Engineer: The target is an F5/8 type C domain-containing protein from Mytilus: MGSAEVNVALLKPATQSSTFEAVGTYGAAFATDGLVLQLQNGYWCTHTRGEFNPWLRIDLRDTFEIKKVVLVNRQDEHGDRLHDVEVRASLDGVSFPGICGTFEGPGLTGESVNMFCQENTIGRFVRAQIVMGWYPEYLSLCEMEIYI

The starting design is a 64-residue minibinder: NLDDAGVDEPTLAFVVALFEVMFEPFENGEPPLGIDEATFDAAGISHKTVHVARKRVLQLERAR

In silico complex, binder last:
């Protein structure tokens, strides 16, 4: 394999289920901008509003077999909000049949979570979503890296 | 297993019971009780207690 760890998510379009406050501060694009270090107060990381099963989706703009996903948690506070994060892959961006895995958590503030995908996780779109929530929660990532 | 050091047992039991009640309506498509993270903060219930309770309920569901 030529480049053993190629992050195919870098600079790829991202969307999230909602955006807390302002897109310029918490928008989905911060998941793929390559800047993993967080500024004080949580700036430069994605952040949804409080909602059930919040998600972030990356359009890789091509189809890959996904081997590893890295979830870079917020580095300021509230790292425990990262829990039960299911990562799935999709060819159409709507139906997500490809299962990479689930991070049970809770995460630690400043943690980078390595998720090694199940065999044959193939897709163009990759979605991280908090599942098993019984009250509104927040999804915040300073980066989501995807390796093939 | 999640470490439960510093978790008040009566408080944990309360949150577990709460989540079990909320799980059933949520599974049936009914709206949850309007509880959120701020509700636990206002009640002085630690985030650790909440996570221990959640894991406990999820473990029970997996055992079914």
């Amino acid at each position: 394999m030529g480049s053993a760890e190629v992050n195919v998510a870098l600079l790829k379009p991202a969307t999230q289920s909602s955006t807390f406050e302002a897109v310029g501060t918490y928008g989905a694009a911060f998941a793929t901008d390559g800047l993993v270090l967080q500024l004080q107060n949580g700036y430069w990381c994605t952040h949804t509003r409080g909602e059930f099963n919040p998600w972030l989706r990356i359009d890789l703009r091509d189809t890959f077999e996904i081997k590893k996903v890295v979830l870079v948690n917020r580095q300021d506070e509230h790292g425990d909000r990262l829990h039960d994060v299911e990562v799935r892959a999709s060819l159409d961006g709507v139906s997500f049949p490809g299962i990479c895995g689930t991070f049970e958590g809770p995460g630690l503030t400043g943690e980078s979570v390595n998720m090694f995908c199940q065999e044959n996780t193939i897709g163009r779109f990759v979605r991280a979503q908090i599942v098993m929530g019984w009250y509104p929660e927040y999804l915040s990532l300073c980066e989501m890296e995807i390796y093939i | 297993n999640l470490d439960d050091a510093g978790v008040d047992e009566p408080t944990l039991a309360f949150v577990v019971a709460l989540f079990e009640v909320m799980f059933e309506p949520f599974e049936n498509g009914e709206p949850p009780l309007g509880i959120d993270e701020a509700t636990f903060d206002a009640a002085g219930i630690s985030h650790k207690t909440v996570h221990v309770a959640r894991k406990r309920v999820l473990q029970l569901e997996r055992a079914r």

How does it sit?

Analyst: The structures are computed, so every effect on binding is a prediction, not a measurement. Binder residues F19, F23 and F26 in helix 1, with R54, V57 and L58 in helix 3, surround target W134. Helix 3 also makes polar contacts with target D80, H83, D84 and E104, while helix 2 meets target R81 and Y135.

Engineer: What does F23H/K55R do?

Analyst: F23 lies against target W134, while K55 pairs with E104 and hydrogen-bonds to the G105 backbone. Predicted binding is improved, and both replacements carry forward. H23 still meets W134, and R55 trades the backbone bond for an added salt bridge to target D84. Arginine's broad charged tip may suit these acids, though either replacement could be responsible.

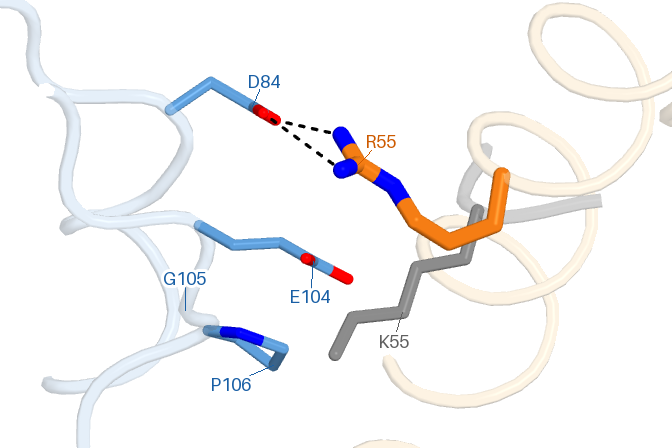
K55R, old side chain gray and new orange, with target D84, E104, G105 and P106 in blue. Only one of the repeated predictions is pictured each time, with dashes for its possible hydrogen bonds; the text counts only contacts that most of the models share.

Engineer: And P31H, in a loop?

Analyst: P31 rests on target F52. The predicted loss is large, with no reliable binding pose. Proline's rigidity may help shape the loop.

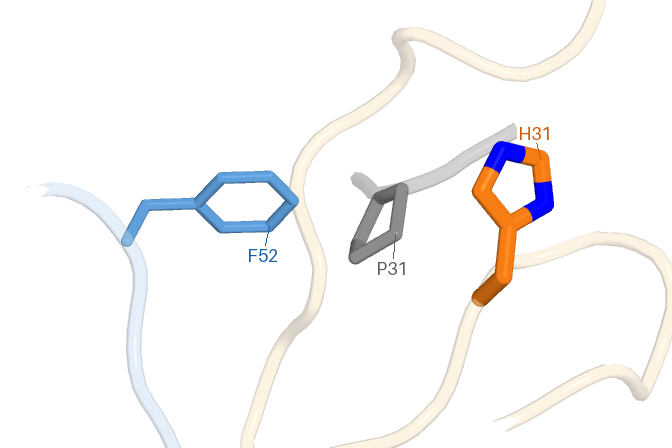
P31H overlaid on the earlier pose, beside target F52.

Engineer: What about N28R, in helix 1?

Analyst: N28 makes no lasting target contact. Predicted binding is essentially unchanged, so N28 stays. Arginine finds no partner either.

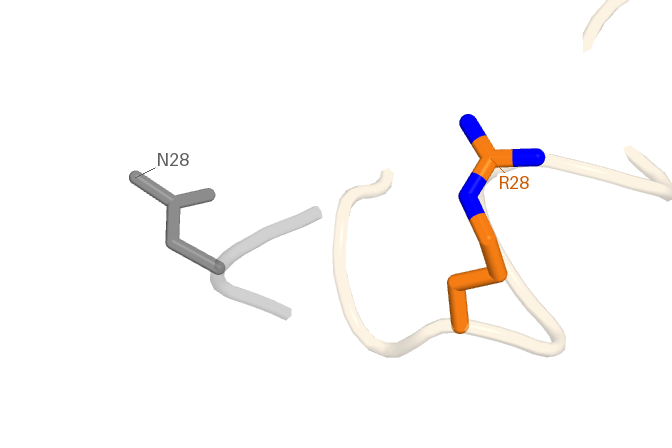
N28R, with the old binder overlaid on the new pose and no target residue nearby.

Engineer: How does R54P/R55K fare?

Analyst: R54 engages target H83, D84, M132 and W134, and R55 bridges D84 and E104. The modelled interaction gets much weaker, and the pose becomes uncertain. Proline probably disrupts helix 3, though its effect is not isolated.

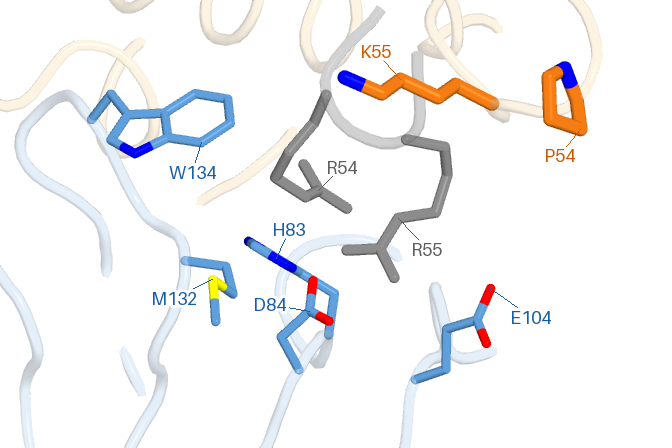
R54P/R55K on the earlier pose, with target H83, D84, E104, M132 and W134.

Engineer: And H23Y/I35S?

Analyst: H23 contacts target W134, and loop residue I35 grazes Y135 and P136. The mutant is computed to be strongly unfavorable. No dependable pose emerges to show which replacement matters.

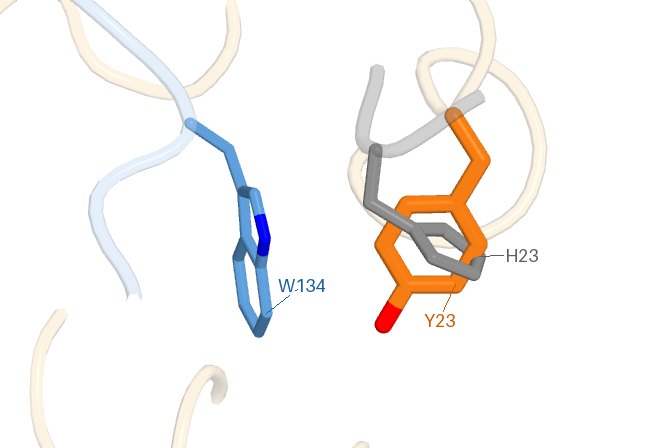
H23Y on the earlier pose, beside target W134.

Engineer: What happens with F19W/R55K?

Analyst: F19 nestles against target W134 and Y135, while R55 pairs with D84 and E104. Predicted binding is sharply reduced, leaving no clear pose. Tryptophan may be too bulky, or lysine may span the acids less well.

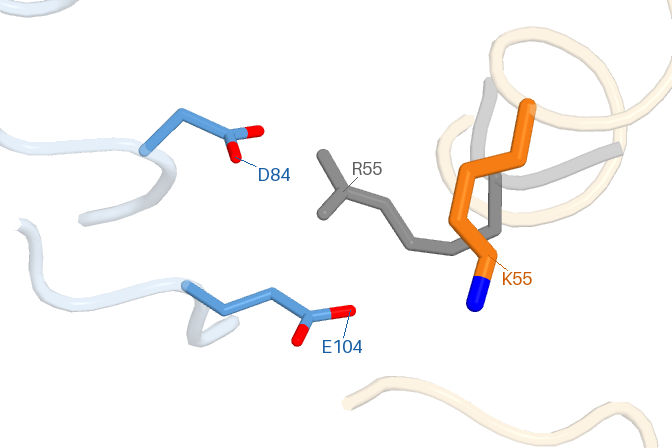
R55K with target D84 and E104.

Engineer: What about I35T/F40I/R55G/L58R?

Analyst: I35 grazes target Y135 and P136, F40 in helix 2 meets Y135, R55 bridges the acids, and L58 covers M132 and W134. There is a large predicted loss, and no settled pose. Lost salt bridges and disturbed hydrophobic packing could both contribute.

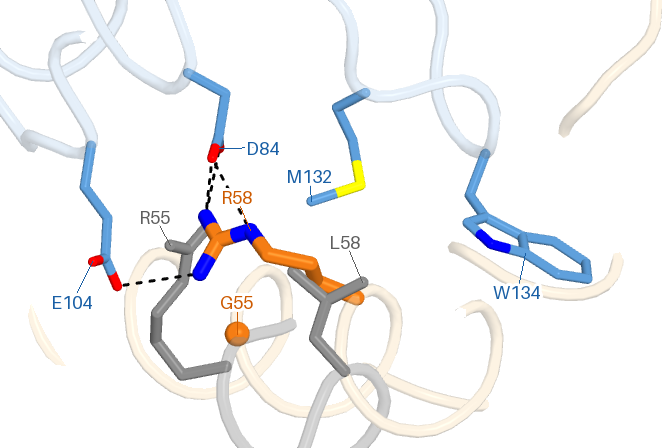
L58R and R55G with target D84, E104, M132 and W134.

Engineer: And D36F/H51N?

Analyst: Loop residue D36 brushes target Y135 and P136. H51, in helix 3, hydrogen-bonds to target D80 and touches H83 and P106. The modelled interaction gets far weaker, without a trustworthy pose. Asparagine may not replace the ring's packing, but D36F could also be responsible.

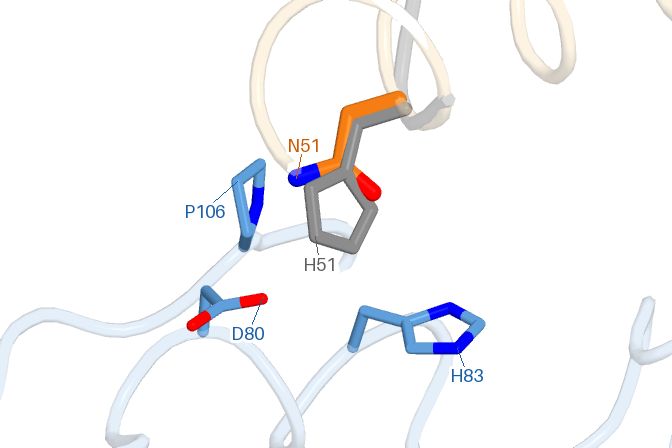
H51N on the earlier pose, with target D80, H83 and P106.

Engineer: How about H23Y/D36T/H51N/V57W?

Analyst: H23 and V57 flank target W134, D36 skims Y135 and P136, and H51 bonds to D80. This is computed to be highly unfavorable, with placement uncertain. H23Y and H51N each recur from mutants with large losses, which casts suspicion without isolating either.

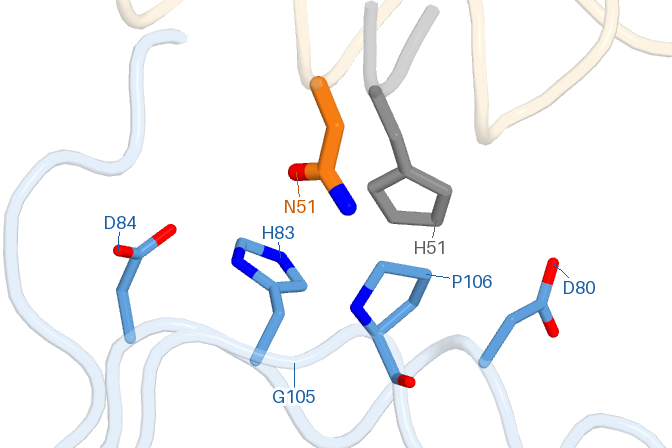
H51N with target D80, H83, D84, G105 and P106.

Engineer: What does F26K do?

Analyst: In the best design so far, F26 has no persistent target contact. Predicted binding is about the same, and F26 stays. Lysine also remains unengaged.

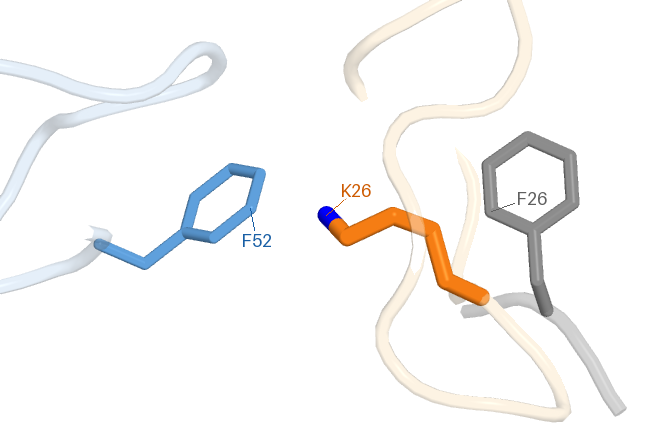
F26K with target F52.

Engineer: And F19N?

Analyst: F19 lies against target W134 and Y135. Predicted binding is greatly reduced, with no convincing pose. A small polar side chain probably cannot supply the hydrophobic surface those rings favor.

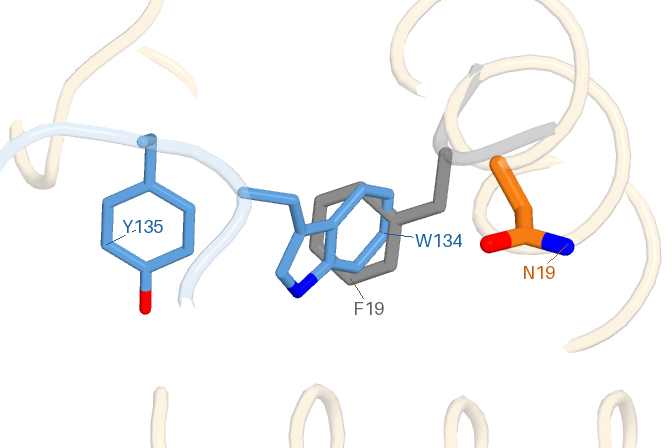
F19N with target W134 and Y135.

Engineer: What about H47R, in helix 3?

Analyst: H47 touches and hydrogen-bonds to target D80. The modelled interaction holds roughly level, so the replacement is not kept. R47 forms a salt bridge with D80, but binder R55 loses its bridge to D84, perhaps cancelling the benefit.

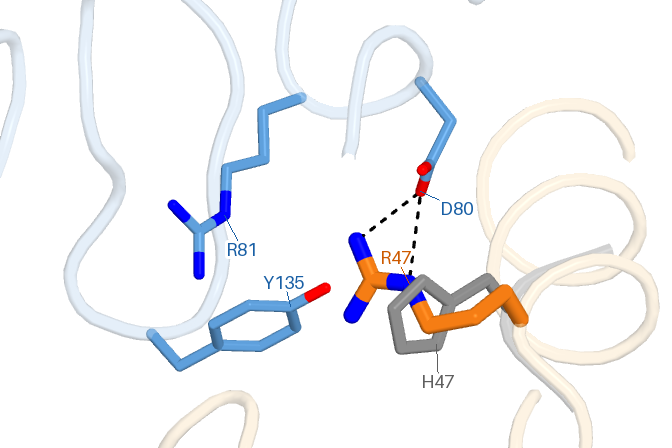
H47R with target D80, R81 and Y135.

Engineer: And R54T?

Analyst: R54 hydrogen-bonds to target H83, pairs with D84 and lies along M132 and W134. The predicted loss is large, and the pose is unresolved. Threonine, like proline earlier, lacks the reach and charge this site appears to need.

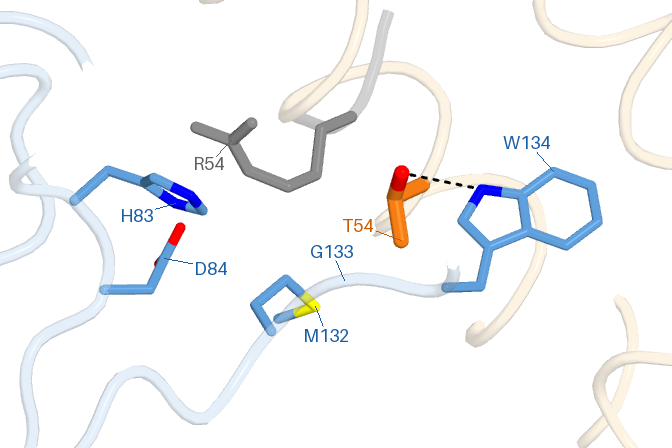
R54T with target H83, D84, M132, G133 and W134.

Engineer: How does N28R/E30L/H47R/E61L fare?

Analyst: Of these, only H47 steadily contacts the target, at D80. E30 is in a loop and E61 in helix 3. The mutant is computed to be favorable, and all four replacements carry forward. R47 pairs with target D80 and hydrogen-bonds to H78, despite nearby positive R81. L61 brushes target W134, and binder H23 gains a hydrogen bond to it. N28R and H47R were each neutral alone, suggesting that the leucines or the combination matter.

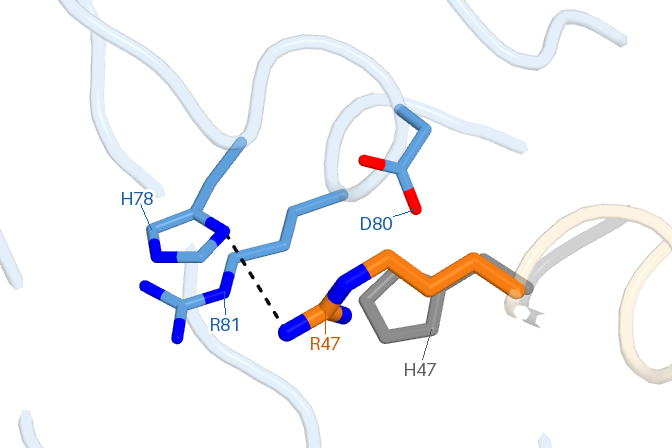
H47R with target H78, D80 and R81.

Engineer: What about F26A?

Analyst: F26 now rests against target F52, G133 and W134. Predicted binding is reduced. Alanine only skims G133 and W134, so the missing ring likely costs packing.

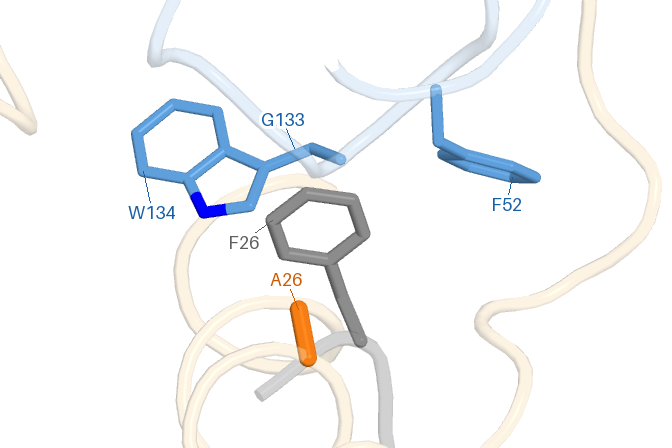
F26A with target F52, G133 and W134.

Engineer: And P25R, in helix 1?

Analyst: P25 has no stable target contact. The modelled interaction gets stronger, making this the best design so far. R25 is also unengaged, so its own contacts offer no explanation. Elsewhere, binder R47 gains a salt bridge to target E137 and D36 meets P136, while F26 loses its packing. Removing proline may let the helix settle differently.

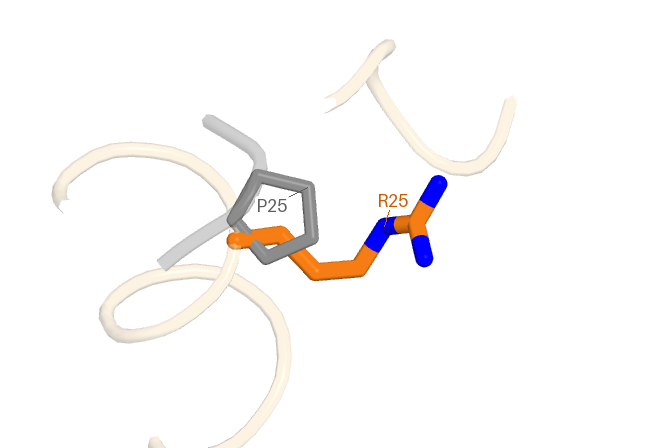
P25R, with no target residue close enough to draw.

Engineer: What does F26Q/T39S/V50L/V57W do?

Analyst: F26 grazes target G133, T39 in helix 2 is unengaged, V50 in helix 3 skims Y135, and V57 contacts W134. The result is a predicted loss. Q26 bonds to the target's G133 backbone and W57 covers M132 and W134, but binder H23 loses its hydrogen bond to W134 and R47 its bridge to E137. Those losses may outweigh the additions.

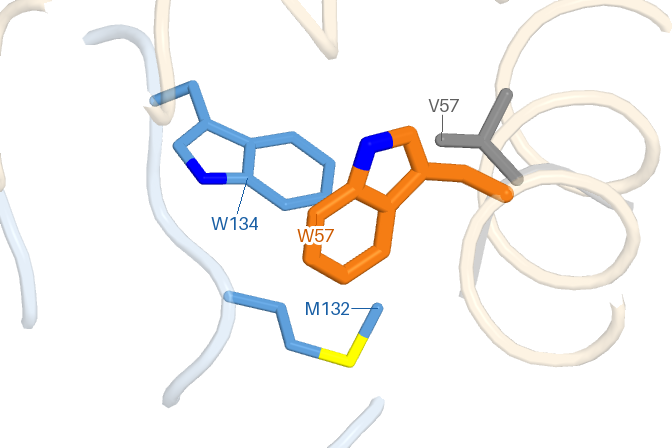
V57W with target M132 and W134.

Engineer: How about H23Q/P31G/R47E/L58R?

Analyst: H23 and L58 contact target W134, P31 now lacks a steady partner, and R47 bridges D80 and E137. Predicted binding is greatly reduced, with no reliable pose. Glutamate facing those acids is one plausible cause among several.

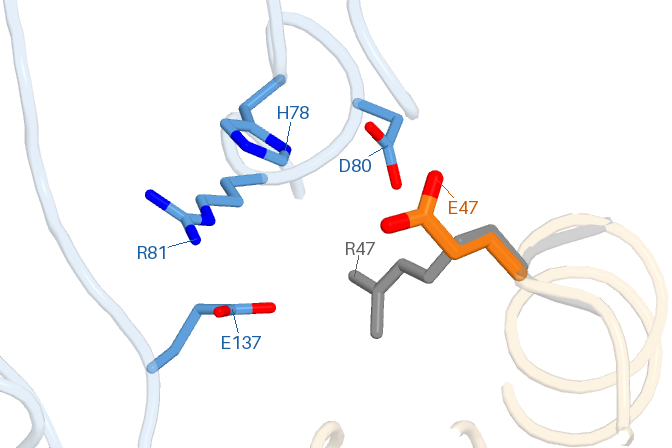
R47E on the earlier pose, with target H78, D80, R81 and E137.

Engineer: And L2F/E37K?

Analyst: L2, near the binder's N-terminus, touches target P106. E37, in helix 2, pairs with target R81 but lies near E137. The modelled interaction gets much weaker. F2 keeps the P106 contact, whereas K37 puts positive charge beside R81, and binder H23 and R54 lose hydrogen bonds. Charge reversal is the likelier cause, though it is not isolated.

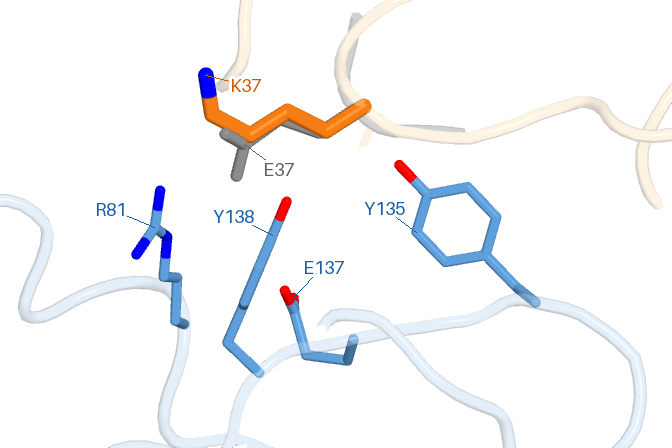
E37K with target R81, Y135, E137 and Y138.

Engineer: Which design is best overall?

Analyst: The one carrying F23H/P25R/N28R/E30L/H47R/K55R/E61L, a large predicted gain over the start, with a confidently modelled interface: NLDDAGVDEPTLAFVVALFEVMHERFERGLPPLGIDEATFDAAGISRKTVHVARRRVLQLLRAR

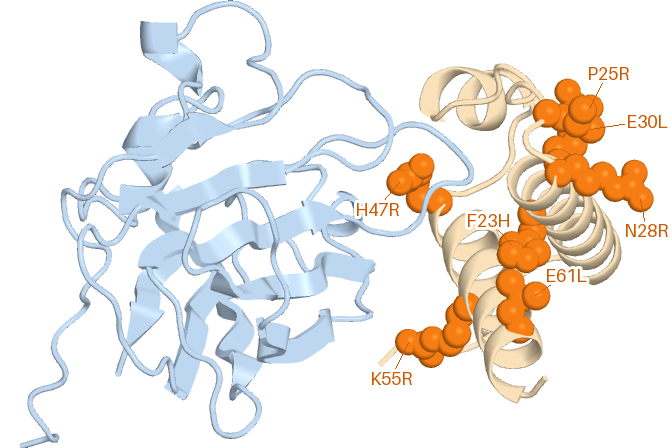
The final complex, target pale blue and binder pale orange, with side chains changed from the start as orange spheres.

Engineer: What does this target want from a binder?

Analyst: The predictions favor a largely hydrophobic cradle for target W134, built from binder F19, M22, V57, L58 and L61, with H23 adding a hydrogen bond. Around it they favor matched charges: binder R47 with target D80 and E137, R54 with D84, R55 with E104, and E37 with R81. Binder H51 supplies a ring that bonds to target D80 and rests on P106.

Single replacements argue most clearly against small polar residues at binder positions 19 and 54, histidine at 31 and, less strongly, alanine at 26. Combined mutants also suggest avoiding charge reversal at 37 or 47, proline or glycine in helix 3, arginine at 58, and extra bulk around target W134.